# Mutations in a minibinder against prolyl-tRNA synthetase

Target, prolyl-tRNA synthetase from Bacillota: MELIRELLDRSGYEYEWIRHERPIRSAREGADYFGIDAGQTAPTLILSTDQGYVALTVAGDRGPIDFAELAERLESSSVCLAPPKEVKRATGFEAGSVPMIGHSLPAVVDRRLLHYSAVYGGTGDPLATLKIDPRALLSLNEVLLVID

Starting binder, 93 residues: MKKLEYIKKLKKLSKEEKEEFLEFYFKYVSKKYGINPEYIEDLYEIYYADDETLEENIKKKFKEFLKLGKKSKNLIEILEETAKEFFKKLKKR

This is the structural model for those sequences.
Amino acid sequence: MELIRELLDRSGYEYEWIRHERPIRSAREGADYFGIDAGQTAPTLILSTDQGYVALTVAGDRGPIDFAELAERLESSSVCLAPPKEVKRATGFEAGSVPMIGHSLPAVVDRRLLHYSAVYGGTGDPLATLKIDPRALLSLNEVLLVID
Amino acid sequence: MKKLEYIKKLKKLSKEEKEEFLEFYFKYVSKKYGINPEYIEDLYEIYYADDETLEENIKKKFKEFLKLGKKSKNLIEILEETAKEFFKKLKKR
């Protein structure tokens, strides 16, 4: 968390680090808490691929994601959602709280997030939410792919 | 309807077997059906359920899904299919 905020401070992006007294571990909880469109939430999911783990940050109202199609674009024989124990081992963060910036994994980013001037996503701390310009997801992550 | 035959059998699993089922569930469902971010919260609730509440949580989700419409039926059918496949794998061990 301190390293993520230090990264953000050096980035030049304006951001809000929003503390809250109830844990937020999902896009639905975040949208309800902030009273915002679920599409403005940016949950980060960890995927298992042939080449290792990948962080997938998507709009919270995106709808179903076809992992067979994604596997083809990532040149992997298959893609699946990493179970919570694997997420913790691979990232050091709990599933549902994976930060959208600072996870240190190759990233896939949902183009729908760029529709908003700011998006709300994880920080690694279920009691804190990051609000930031979604272009930071493209510049501050090692982006493999932007999905439509 | 067969009233969740395989989901009901999950109640008999040991604590270690329930954890094994939940990891199988995550991988099986996402690989075969992909994911819908709106429902990831439901998957985590099943994953973190303790022994006494696993079946009860599934039953509650089934009732809520019937109230919320057609999408809930698909999730419960997927859970029953996944439980069935899991018990097939246990039988082969």

In the starting complex, binder helix 2 lay along target residues S78 to E86. The following loop paired its backbone with target I65, and helix 3 reached target S26, R28, L45 and P84. All structures were modelled, so every binding effect is a prediction rather than a measurement.

## Y33V+G34P

The predicted effect of Y33V+G34P was unfavorable. Loop position 33 made no steady contact as either residue, while P34 rested on target P64 and D66, where glycine had only grazed I65 and F67. Binder E38 lost its hydrogen bond to target R28, but the cause of the decline was unclear.

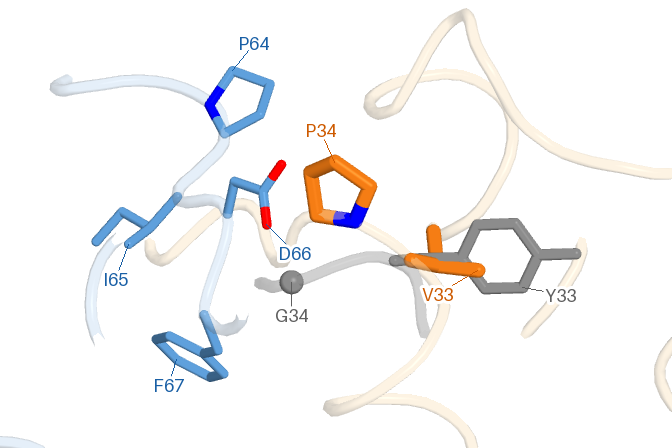
G34P and Y33V near target P64, I65, D66 and F67, with old side chains gray, new ones orange and target residues blue. Here and below, any dashes link polar atoms that lie close in one sampled model; only those that persist from model to model count as bonds in the text.

## E23I+I35L

Put simply, E23I+I35L made the binder stick far less tightly in the prediction. E23, in helix 2, had touched target P83. I35, in the loop, had lain against target F67 and made the backbone hydrogen bond with I65. The variant could not be placed reliably, and either mutation could have been responsible.

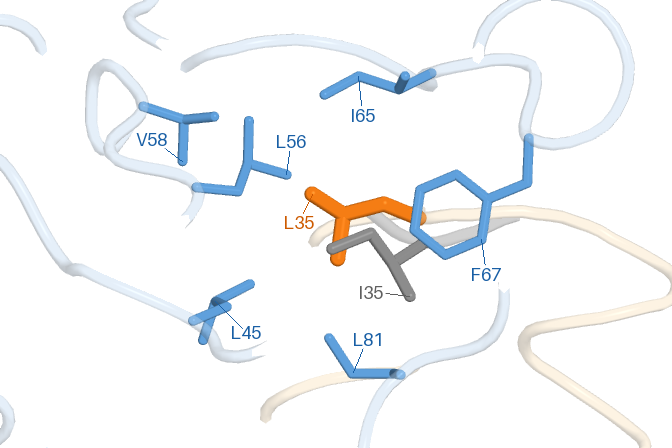
I35L near target L45, I65, F67 and L81.

## K27W

Under K27W, the predicted interface became much weaker, with no dependable binding geometry. This helix 2 lysine had lain across target C80 and P83 and formed a salt bridge with E86. Tryptophan removed the charge and probably fitted the space poorly.

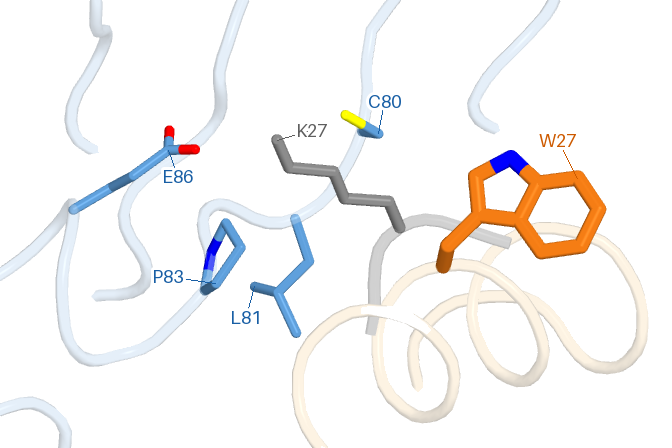
K27W near target C80, P83 and E86.

## E38Y

Predicted binding under E38Y was essentially preserved. In helix 3, a backbone hydrogen bond to target R28 gave way to tyrosine packing against target R28 and A38, apparently an even trade. The starting design remained the running best.

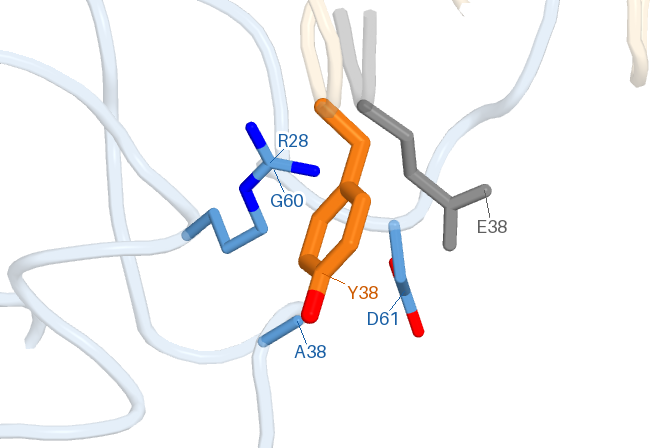
E38Y near target R28 and A38.

## E23G+Y47L

The E23G+Y47L variant's computed affinity was far lower than that of the running best, and its position was uncertain. E23 had touched target P83, and Y47, in helix 3, target P84. Glycine can destabilize helices and leucine lacks a ring to lay against proline, so either may have contributed.

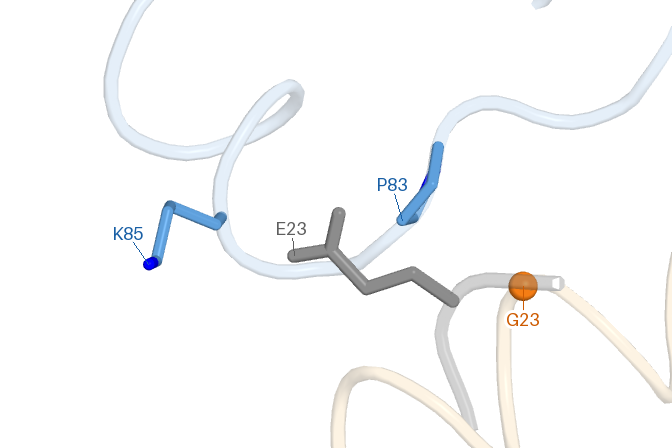
E23G near target P83 and K85.

## G34P+P37L

The predicted effect of G34P+P37L was strongly favorable. P34 rested on target D66. In helix 3, P37 had touched target V58 and I65, whereas L37 reached P43, L45 and G60. Binder E41 and Y48 gained hydrogen bonds to target A27 and E94, although binder E19 lost its salt bridge with target K85. Leucine plausibly filled a nonpolar patch while proline stiffened the loop, but neither was tested alone. This became the running best.

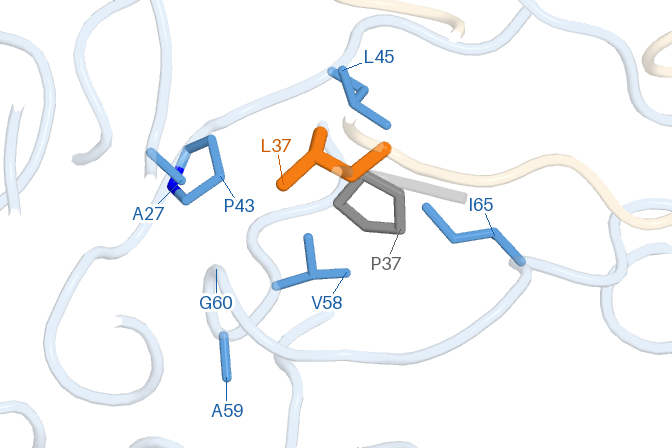
P37L near target P43, L45, V58, G60 and I65.

## Y33F+I35N+E38F

Y33F+I35N+E38F was predicted to make the binder hold on far less tightly, and yielded no reliable complex. Y33 had only brushed target I65, and E38 no longer had a steady partner. Placing polar asparagine against target F67 was therefore the likeliest cause, though unproven.

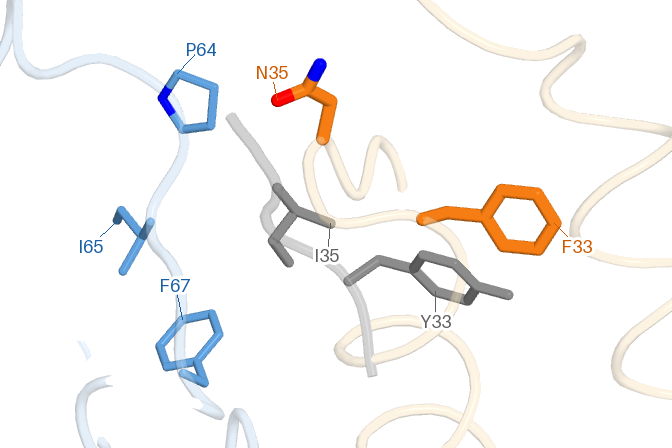
I35N and Y33F near target P64, I65 and F67, with the variant laid onto the earlier design's pose.

## K31L+I40Y

Under K31L+I40Y, the modelled interface became weaker. In helix 2, L31 kept the lysine's contact with target C80 but not S78. In helix 3, Y40 retained target L81 but exchanged L45 for F67, which binder I35 no longer touched. The bulky ring may have crowded this hydrophobic cluster.

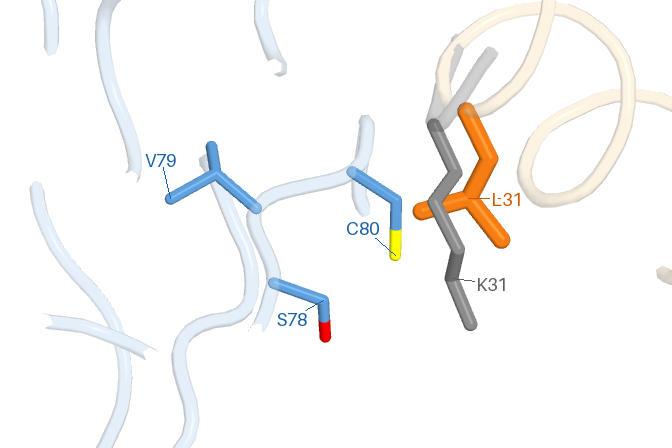
K31L near target S78, V79 and C80.

## I35Q+L37F+E45K

Predicted binding under I35Q+L37F+E45K was severely impaired, leaving no trustworthy placement. Binder E45, in helix 3, had only skimmed target R25. The other mutations put a polar group beside target F67 and a rigid ring beside target P43 and L45, either of which could have disrupted packing.

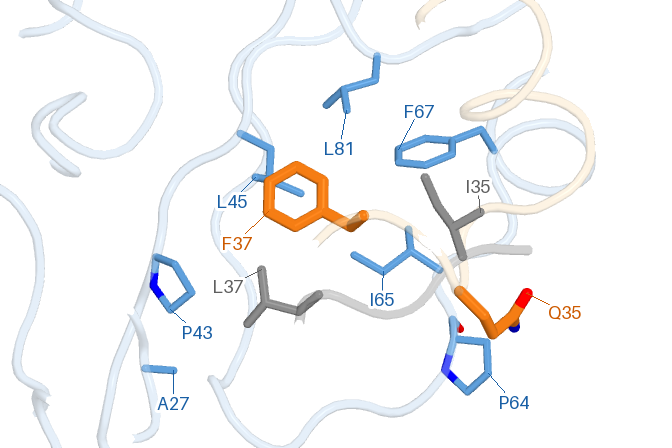
L37F and I35Q near target P43, L45, I65 and F67, with the variant laid onto the earlier design's pose.

## L37M+E41D+Y47F

The L37M+E41D+Y47F variant, altered only in helix 3, had lower computed affinity than the running best. M37 left target L45 for V58 and R62, and D41 added a hydrogen bond to the target R28 backbone. F47 lost target P84, as did binder Y44, and binder I40 lost target L81. The lost nonpolar packing may have outweighed the new bonds.

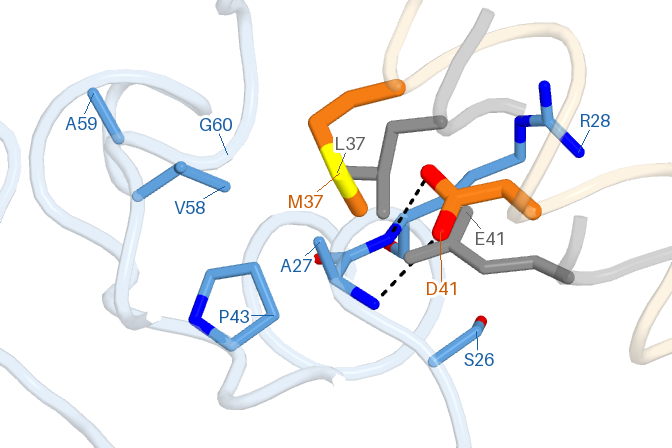
L37M and E41D near target A27, R28, P43, V58 and G60.

## E23D

The predicted effect of E23D was favorable, and it joined the running best. Both acids touched target P83 from helix 2, so the contacts did not explain the gain. The shorter side chain may simply have fitted better.

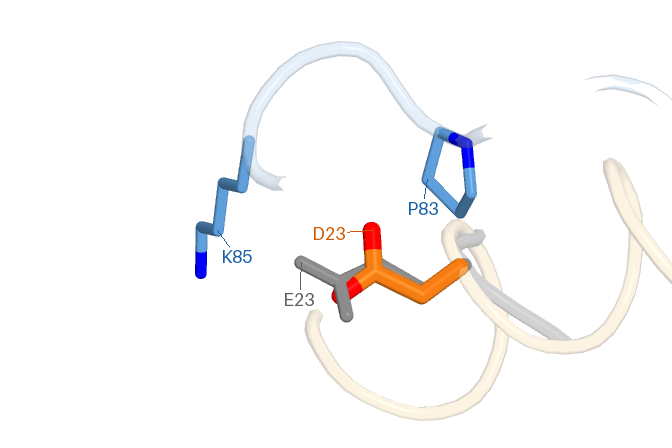
E23D near target P83 and K85.

## D23E+I35V

In the prediction, D23E+I35V made the binder stick less tightly. The restored glutamate touched target P83 and K85, while V35 kept the isoleucine's contacts with target I65 and F67. Undoing E23D could have explained the decline, leaving valine's own effect uncertain.

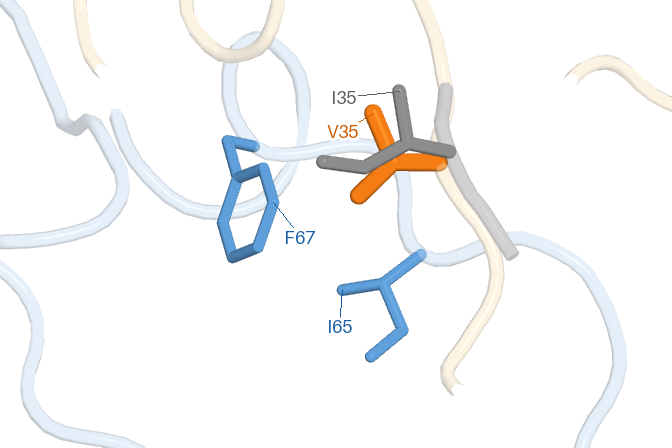
I35V near target I65 and F67.

## F26W+K27Y+Y48E

Under F26W+K27Y+Y48E, the predicted interface weakened. In helix 2, W26 kept the phenylalanine's packing on target L81, P83 and P84 and added a hydrogen bond to the L81 backbone. Y27 replaced the salt bridge to target E86 with a hydrogen bond. In the loop after helix 3, E48 put a like charge near target E94, the tyrosine's former hydrogen-bond partner. Both changes in charge looked unsuited to these acidic neighbors, but their effects were not separated here.

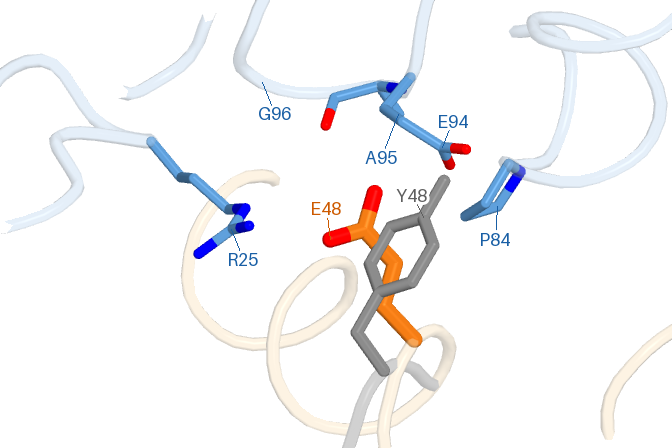
Y48E near target P84, E94 and A95.

## F26V+K31H

Modelled binding under F26V+K31H was roughly preserved, and the running best stood. V26 gave up target P84 but retained L81 and P83, while H31 kept target S78 and lost C80. Binder Y44 gained a hydrogen bond to the target A82 backbone, perhaps compensating.

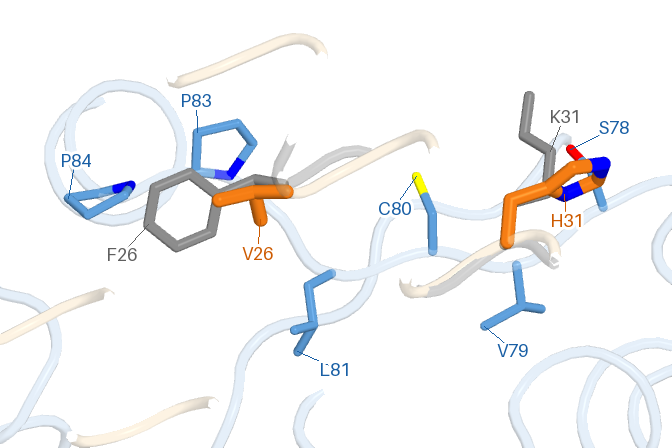
K31H and F26V near target S78, C80, L81, P83 and P84.

## Y48E

With Y48E alone, computed affinity was about that of the running best, and the mutation was not retained. Glutamate lost the tyrosine's contact with target P84 and sat near E94, but hydrogen-bonded to the backbone of target A95 and G96. This suggested that the earlier triple mutant's decline involved F26W or K27Y.

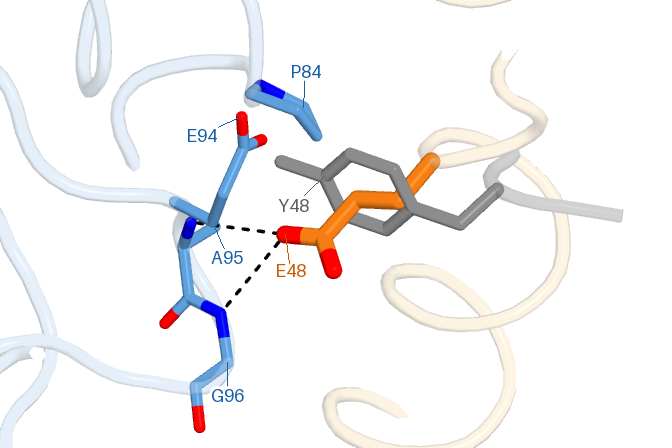
Y48E near target P84, E94, A95 and G96.

## K18L+F26V+A49P

The predicted effect of K18L+F26V+A49P was favorable, and all three were carried forward. Positions 18, in helix 2, and 49, in a loop, had no steady target contact before or after. V26 touched only target L81, binder I40 gained target F67, and binder Y44 again bonded to the target A82 backbone. The smaller valine may have let helix 3 settle, although the other mutations could have acted through the fold.

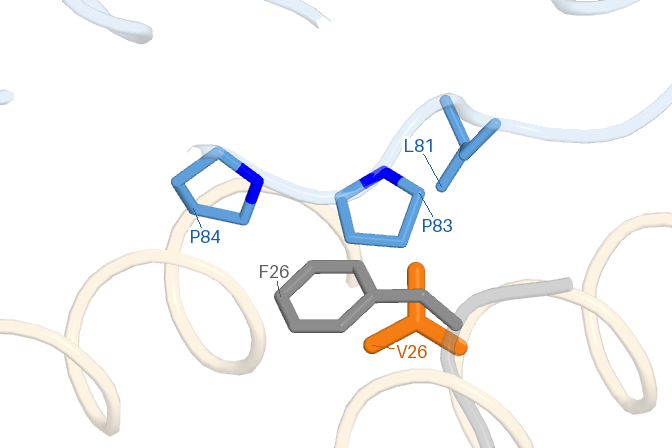
F26V near target L81, P83 and P84.

## Y44F

Y44F was predicted to leave the binder sticking about as before, and was not kept. This helix 3 ring lost its hydroxyl and its hydrogen bond to target A82, and moved from target P84 to A95. That bond thus appeared dispensable.

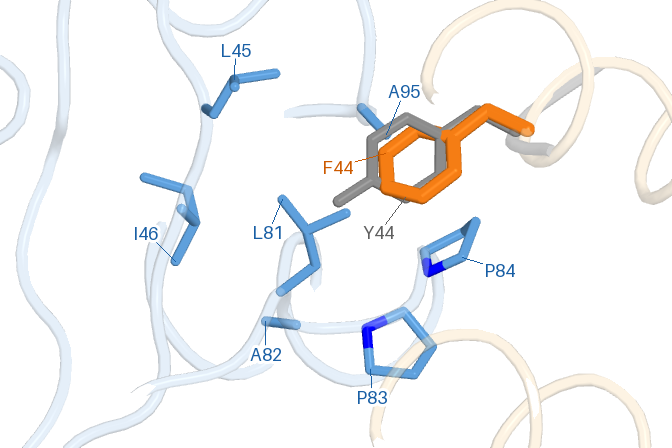
Y44F near target A82, P84 and A95.

## Resulting design

The best design carried K18L+E23D+F26V+G34P+P37L+A49P. Its interface was modelled with confidence, and its predicted binding was far better than at the start.

Sequence: MKKLEYIKKLKKLSKEELEEFLDFYVKYVSKKYPINLEYIEDLYEIYYPDDETLEENIKKKFKEFLKLGKKSKNLIEILEETAKEFFKKLKKR

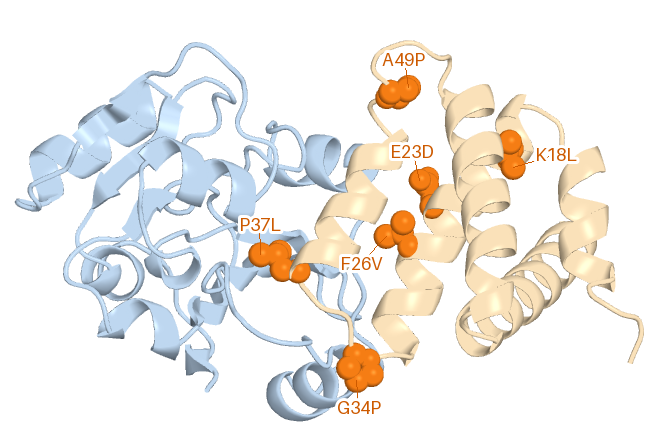
The whole final complex, with the target pale blue, the binder pale orange and side chains that differ from the start as orange spheres.

## What the target wants

The predictions favored medium-sized aliphatic side chains at binder positions 35, 37 and 40, covering target P43, L45, F67 and L81, with L37 accompanied by P34. Backbone hydrogen bonds from target I65, L81 and A27 to binder I35, S30 and E41 accompanied this core. Along the target's P83–E86 stretch, they favored aspartate over glutamate at binder position 23, lysine at 27 to pair with E86, and tyrosine at 47 against P84. Valine sufficed at 26, and the substitutions tried singly at 38, 44 and 48 mattered little.

The clearest change to avoid was tryptophan at binder position 27. Polar residues at 35, aromatic rings at 37 or 40, and replacements of Y47 also fared poorly in the predictions, though only in combination with other mutations.